The target was a GNAT family acetyltransferase from Lacticaseibacillus.

Target sequence: MLRIIVSQDRQIARLSPLLILPQFQGRGYAQQMLRDIEIFYPSITTWHLDTIAEEKKLVHLYRKMGYVQDTTKITAIKPGMTIIYFYKTISK

Starting minibinder sequence: SPNNLFPGFADRQGDVINIFYFAPDMSVEEQAEDVVAMYKEMKKKGEPISKKLKKLLKKVVKAYKAGDKKAIKKLFKQIREYGKKQ

All structures and binding outcomes described here were computational predictions, and none was measured.

## Variant 1

The binder received P to I at position 2, in a loop that grazed target F40, and M to W at position 42, where helix 1 met target R3. Predicted affinity fell sharply relative to the starting design, which remained the baseline. No reliable complex emerged, so the contacts offered no explanation.

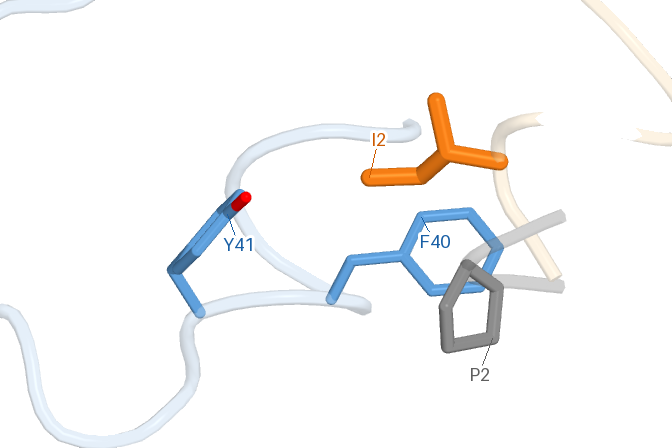
P to I at position 2 near target F40 and Y41, with the old side chain gray, the new one orange and target residues blue. These views use one predicted model apiece and draw its polar contacts as dashes; some don't hold up in repeat predictions, and the text doesn't count them.

## Variant 2

This variant combined Y to F at position 21 with K to F at position 45. In strand 2, binder Y21 paired with the backbone of target L2, touched I4 and hydrogen-bonded to Y41; in helix 1, binder K45 bonded to target S16 and D50. The pair was predicted to be indistinguishable from the baseline and was set aside. F21 kept the backbone pairing and lay against target L2, I4, I37 and Y41, while F45 reached target I52 and I83. New hydrophobic packing may have offset the lost polar bonds.

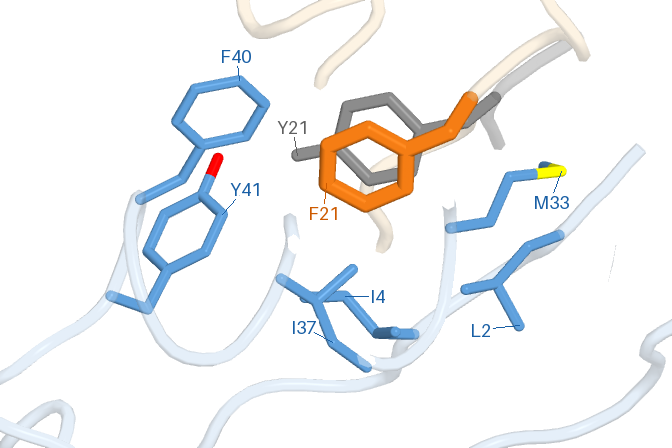
Y to F at position 21, among target L2, I4, M33, I37, F40 and Y41.

## Variant 3

Helix 1 received E to L at position 30, which rested on target F24, and E to N at position 33, which touched target L21 and hydrogen-bonded to Q23. The prediction was reduced binding. L30 still met target F24, but the shorter N33 lost the hydrogen bond and only brushed target L21, a possible source of the decline.

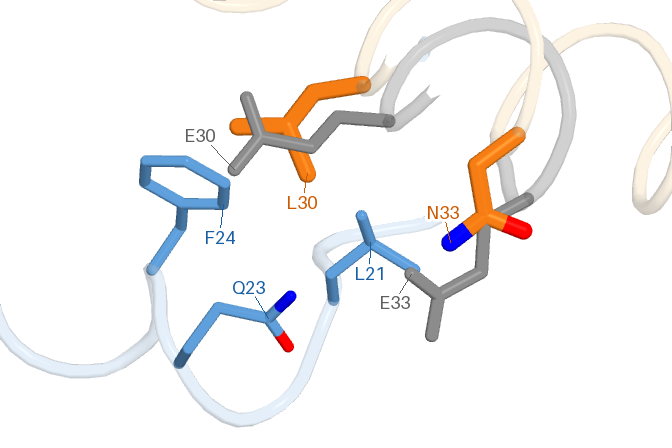
E to L at position 30 and E to N at position 33, with target L21, Q23 and F24.

## Variant 4

The replacements were M to R at position 38 and E to K at position 41, both in helix 1. Binder M38 sat among target M1, L2, R3 and P17, and E41 lay against target P17 and L19, near E55. Under these changes, modelled affinity moved steeply downward. The binder shifted, with R38 bonding to the backbone of target L19 and K41 scarcely reaching that residue. Placing a charge in a largely nonpolar site may have outweighed any relief of repulsion from target E55.

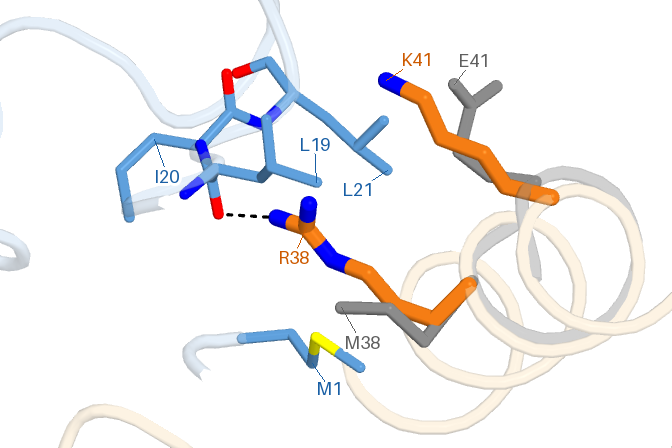
M to R at position 38 and E to K at position 41 near target M1, L19, I20 and L21, with the old binder superposed on the new pose.

## Variant 5

E to F at position 30 and E to S at position 33 altered the binder's contacts with target F24 and with target L21 and Q23, respectively. The pair appeared highly detrimental to predicted binding. The binder could not be placed with confidence, leaving the cause unresolved.

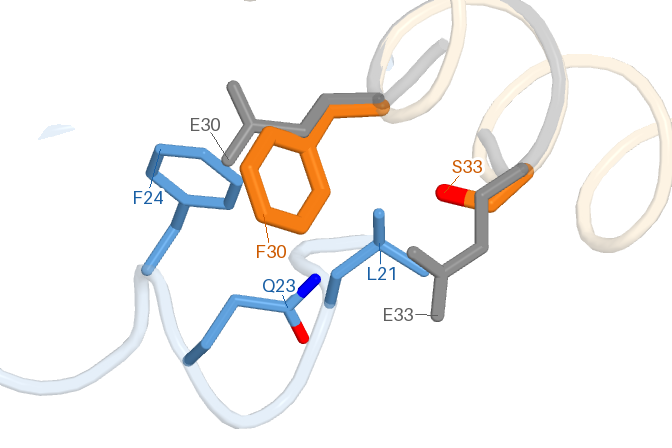
E to F at position 30 and E to S at position 33, superposed on the earlier pose beside target L21, Q23 and F24.

## Variant 6

E to D at position 33 shortened the side chain that reached target L21 and Q23. For this variant, computed affinity stayed about level, and the baseline was retained. D33 lay against target F24 instead, and binder E30 gained a salt bridge to target R27, perhaps compensating for the lost contacts.

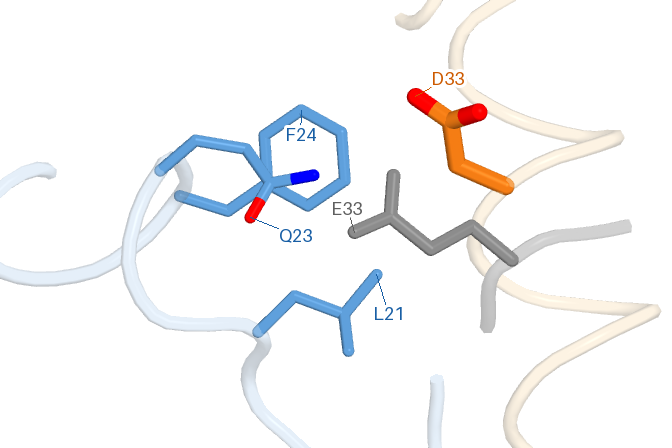
E to D at position 33, with target L21, Q23 and F24.

## Variant 7

M to E at position 38 changed only the residue nestled among target M1, L2, R3 and P17. It was predicted to bind far more loosely than the baseline. No dependable pose was found, but a carboxylate would probably be costly to strip of water in a site that had held methionine.

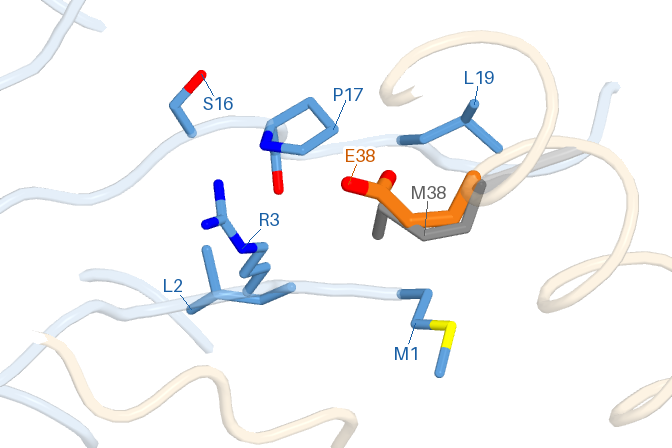
M to E at position 38, superposed on the earlier pose among target M1, L2, R3, S16, P17 and L19.

## Variant 8

D to S at position 34 replaced a helix 1 residue that touched target M1 and L21 and hydrogen-bonded to the M1 backbone. The prediction was enhanced binding, and the variant became the baseline. S34 kept only the packing against target M1, so the contacts did not explain the gain. A small neutral residue may have been easier to bury than aspartate.

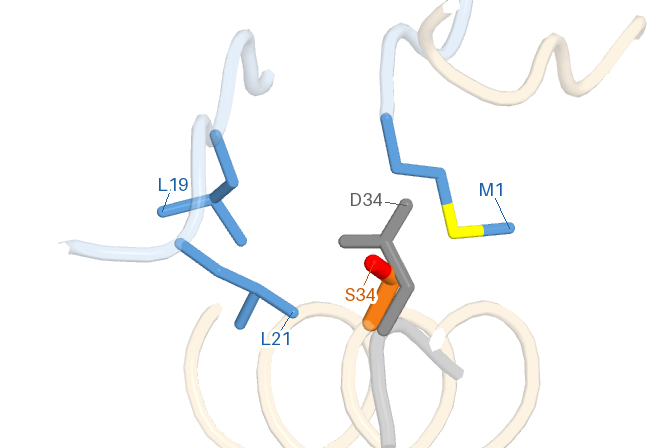
D to S at position 34, with target M1, L19 and L21.

## Variant 9

V to T at position 16, where strand 2 met target I5 and V6, accompanied K to S at position 45, which bonded to target S16 and D50. Under these replacements, expected affinity hardly moved, and neither was kept. T16 still touched target I5, whereas S45 made no lasting contact, suggesting that the lysine's bonds contributed little net stability.

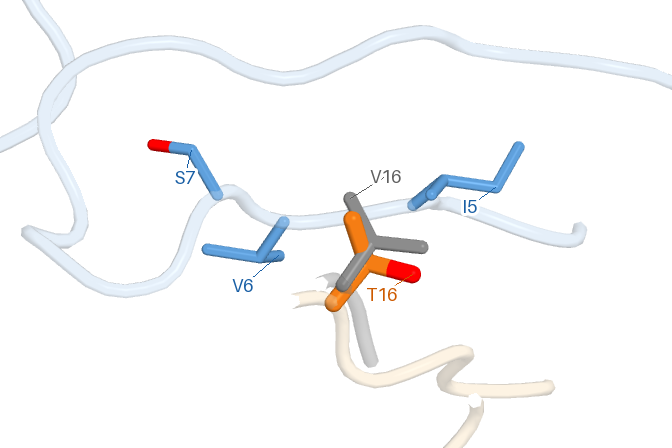
V to T at position 16, beside target I5, V6 and S7.

## Variant 10

F to A at position 6, in a loop lying on target D36 and F40, was combined with M to E at position 38, among target M1, L2, R3 and P17. The combination appeared strongly detrimental to modelled binding. A6 lost touch with the target, and E38 formed a salt bridge with target R3 but left L2 and P17. Given variant 7, the glutamate could have sufficed for the loss.

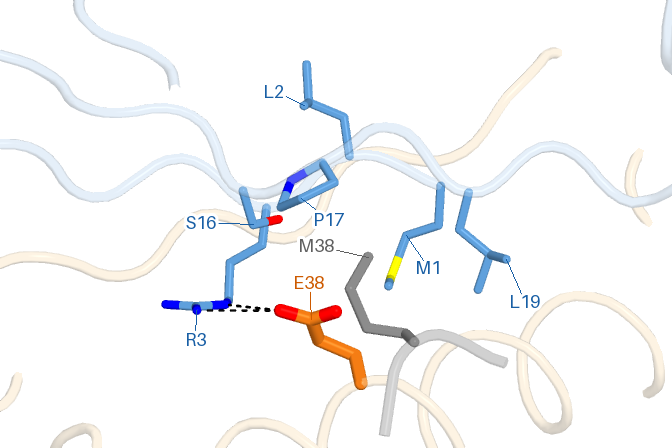
M to E at position 38, among target M1, L2, R3, S16, P17 and L19.

## Variant 11

The binder received F to L at position 22, where strand 2 touched target M1, and M to Q at position 42, against target R3. For this variant, predicted affinity fell far below the baseline. The pose shifted, L22 had no stable partner, and Q42 merely skimmed target M1. One or both original side chains may have helped seat the binder around the target's first strand.

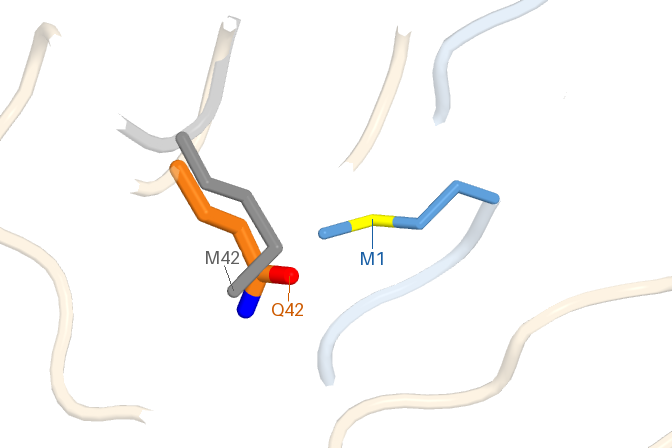
M to Q at position 42 near target M1, with the old binder superposed on the new pose.

## Variant 12

Helix 1 received V to R at position 35, against target M1, and K to T at position 45, the partner of target S16 and D50. Binding was computed to be much looser than the baseline. T45 met target I52, and R35 still touched target M1, but binder F9 no longer did. Since position 45 had tolerated other replacements, arginine crowding the methionine was the likelier cause.

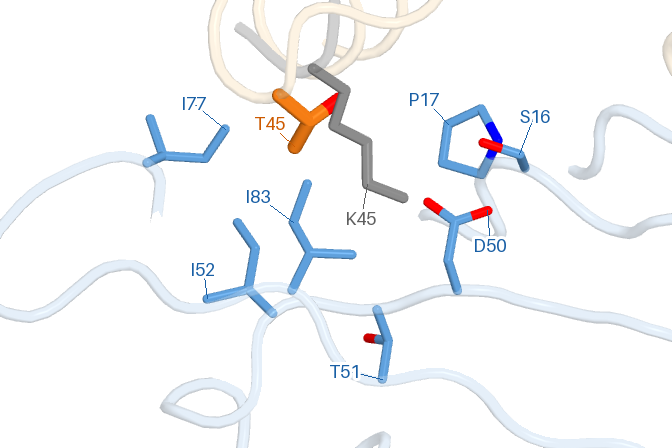
K to T at position 45, with target residues including S16, D50 and I52.

## Variant 13

A to I at position 23, in the loop touching target Y29, was paired with E to D at position 30, on target F24. The prediction was stronger binding, and both entered the baseline. I23 spanned target F24, Y29 and M33, while D30 kept its contact and added a hydrogen bond to target Q23. Fuller coverage of the hydrophobic patch, the new bond, or both could have been responsible.

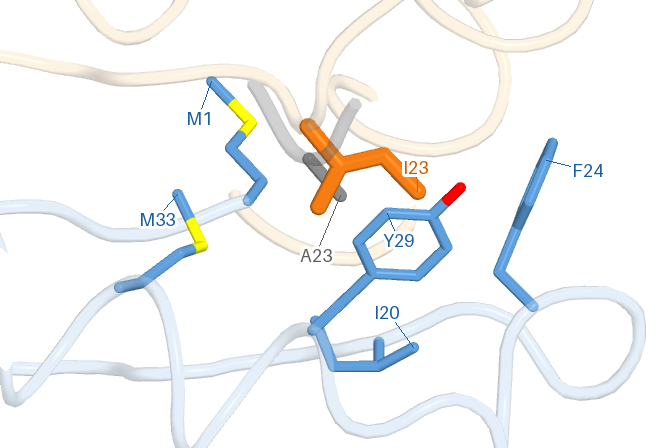
A to I at position 23, among target M1, I20, F24, Y29 and M33.

## Variant 14

L to I at position 75 altered a helix 3 residue with no persistent target contact. Under this replacement, modelled affinity was essentially unmoved, and the baseline stood. I75 also lay outside the interface, probably explaining the indifference.

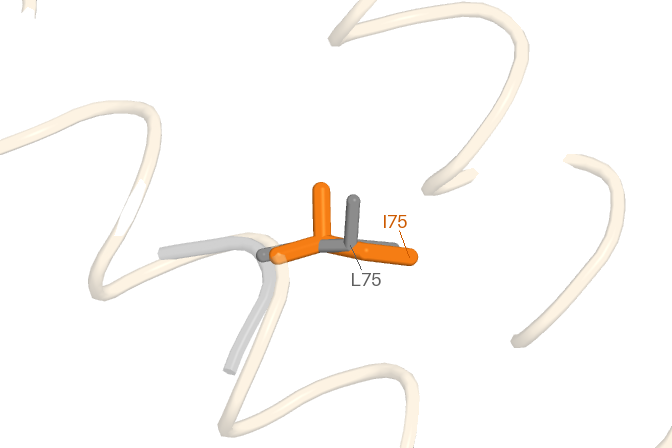
L to I at position 75, with no target residue near enough to draw.

## Variant 15

S to G at position 34 and V to R at position 35 changed neighbours that both rested on target M1. Together they appeared severely detrimental to predicted binding. Both new residues only grazed that methionine, and binder F9 again lost it. Arginine may have disrupted the nonpolar cluster, and glycine may have destabilised the helix.

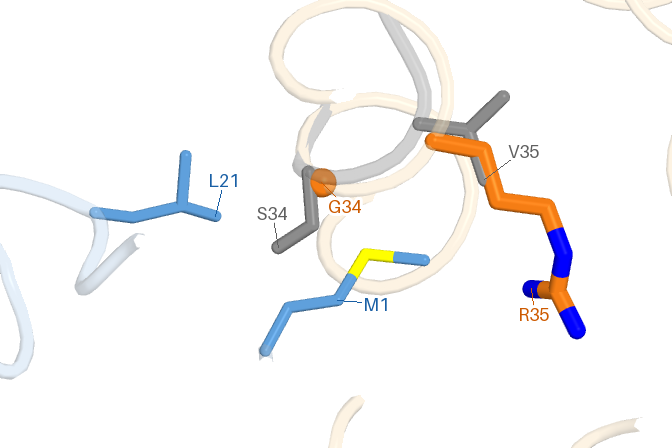
S to G at position 34 and V to R at position 35, with target M1 and L21.

## Variant 16

D to N at position 15, a loop residue paired with the backbone of target Q8, accompanied M to D at position 38, among target M1, L2, R3 and P17. For this variant, computed affinity dropped steeply. N15 preserved the backbone bond, while D38 formed a salt bridge with target R3 and binder I19 lost its packing on target I4. Ion pairing again seemed a poor substitute for methionine.

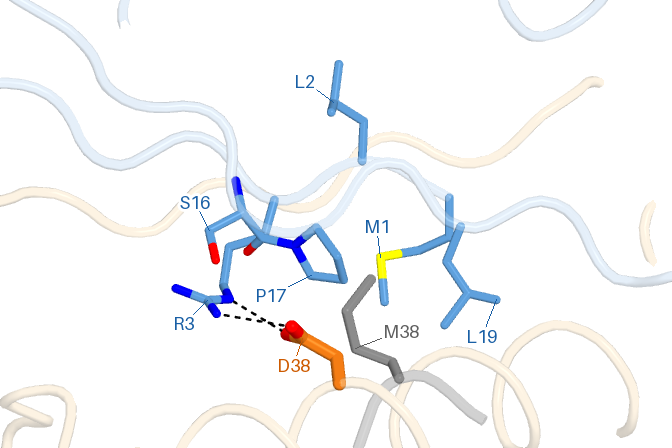
M to D at position 38, among target M1, L2, R3, S16, P17 and L19.

## Variant 17

The replacements were L to S at position 5, in the loop on target F40, and K to A at position 44, where helix 1 met target M81. The variant was predicted to bind more tightly and became the baseline. A44 kept its contact, and S5 barely reached target F40, which binder N4 now met. Binder E41 gained target I52, although binder M38 lost target L2 and R3. These mixed changes did not clearly explain the improvement.

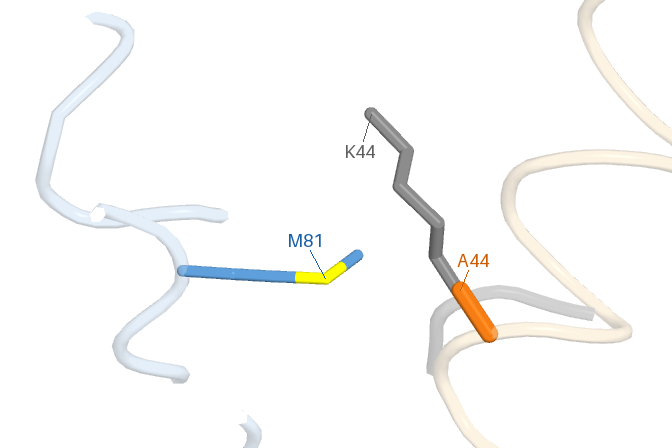
K to A at position 44, beside target M81.

## Variant 18

N to W at position 18, where strand 2 hydrogen-bonded to target R3, was combined with P to S at position 24, in the loop on target Y29. Under this pair, expected affinity moved far downward. W18 lay against target R3 and I5 without the hydrogen bond, S24 disengaged, and binder F6 and F9 lost contacts. The bulky indole or a more flexible loop may have disturbed the fit.

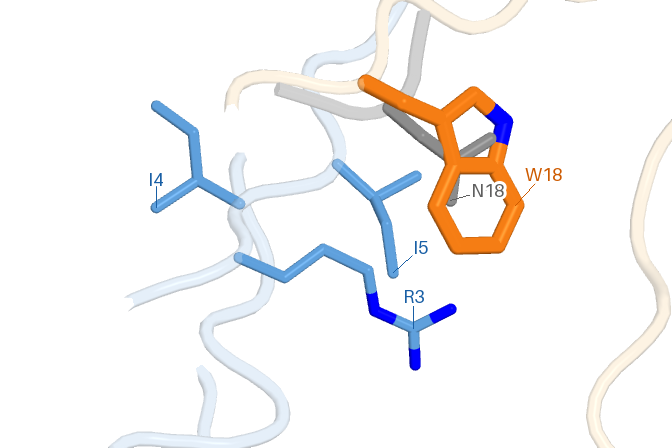
N to W at position 18, beside target R3, I4 and I5.

## What the predictions favored

The best design was variant 17, with a confidently modelled interface and far better predicted binding than the start. It carried L to S at position 5, A to I at position 23, E to D at position 30, D to S at position 34 and K to A at position 44.

Final sequence: SPNNSFPGFADRQGDVINIFYFIPDMSVEDQAESVVAMYKEMKAKGEPISKKLKKLLKKVVKAYKAGDKKAIKKLFKQIREYGKKQ

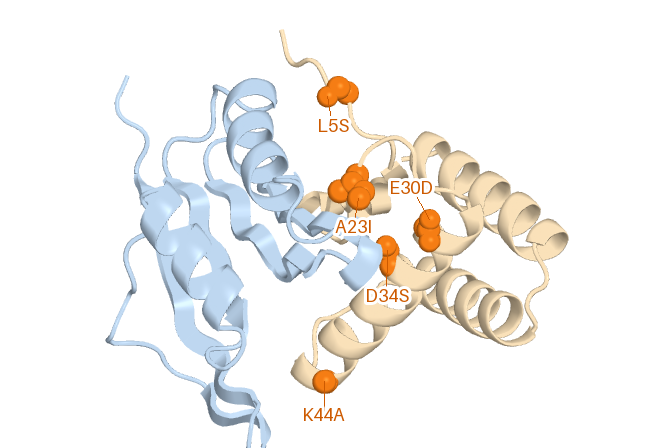
The final complex, with the target pale blue, the binder pale orange and side chains that differ from the start as orange spheres.

The predictions favored a binder whose positions 15, 17, 19 and 21 paired through the backbone with target Q8, V6, I4 and L2, and whose nonpolar F9, F20, F22, V35 and M38 surrounded target M1. Beside that cluster, serine was preferred to aspartate at position 34, the only gain traced to a single replacement. Isoleucine at 23 and aspartate at 30 were favored together around target Q23, F24 and Y29, as were the small residues introduced jointly at 5 and 44. Binder F6 covered the target helix bearing F40, while binder N18, M42 and E47 offered target R3 a hydrogen bond, packing and an opposite charge.

The clearest thing to avoid was charge at binder position 38, even where it could form a salt bridge. Arginine at 35, tryptophan at 18, replacement of F22, P24 or M42, and removal of both acids at 30 and 33 also accompanied predicted losses, although none of these replacements was tested alone. Positions 16, 21 and 75 appeared to tolerate conservative changes, and position 45 more varied ones, despite the polar bonds its lysine made.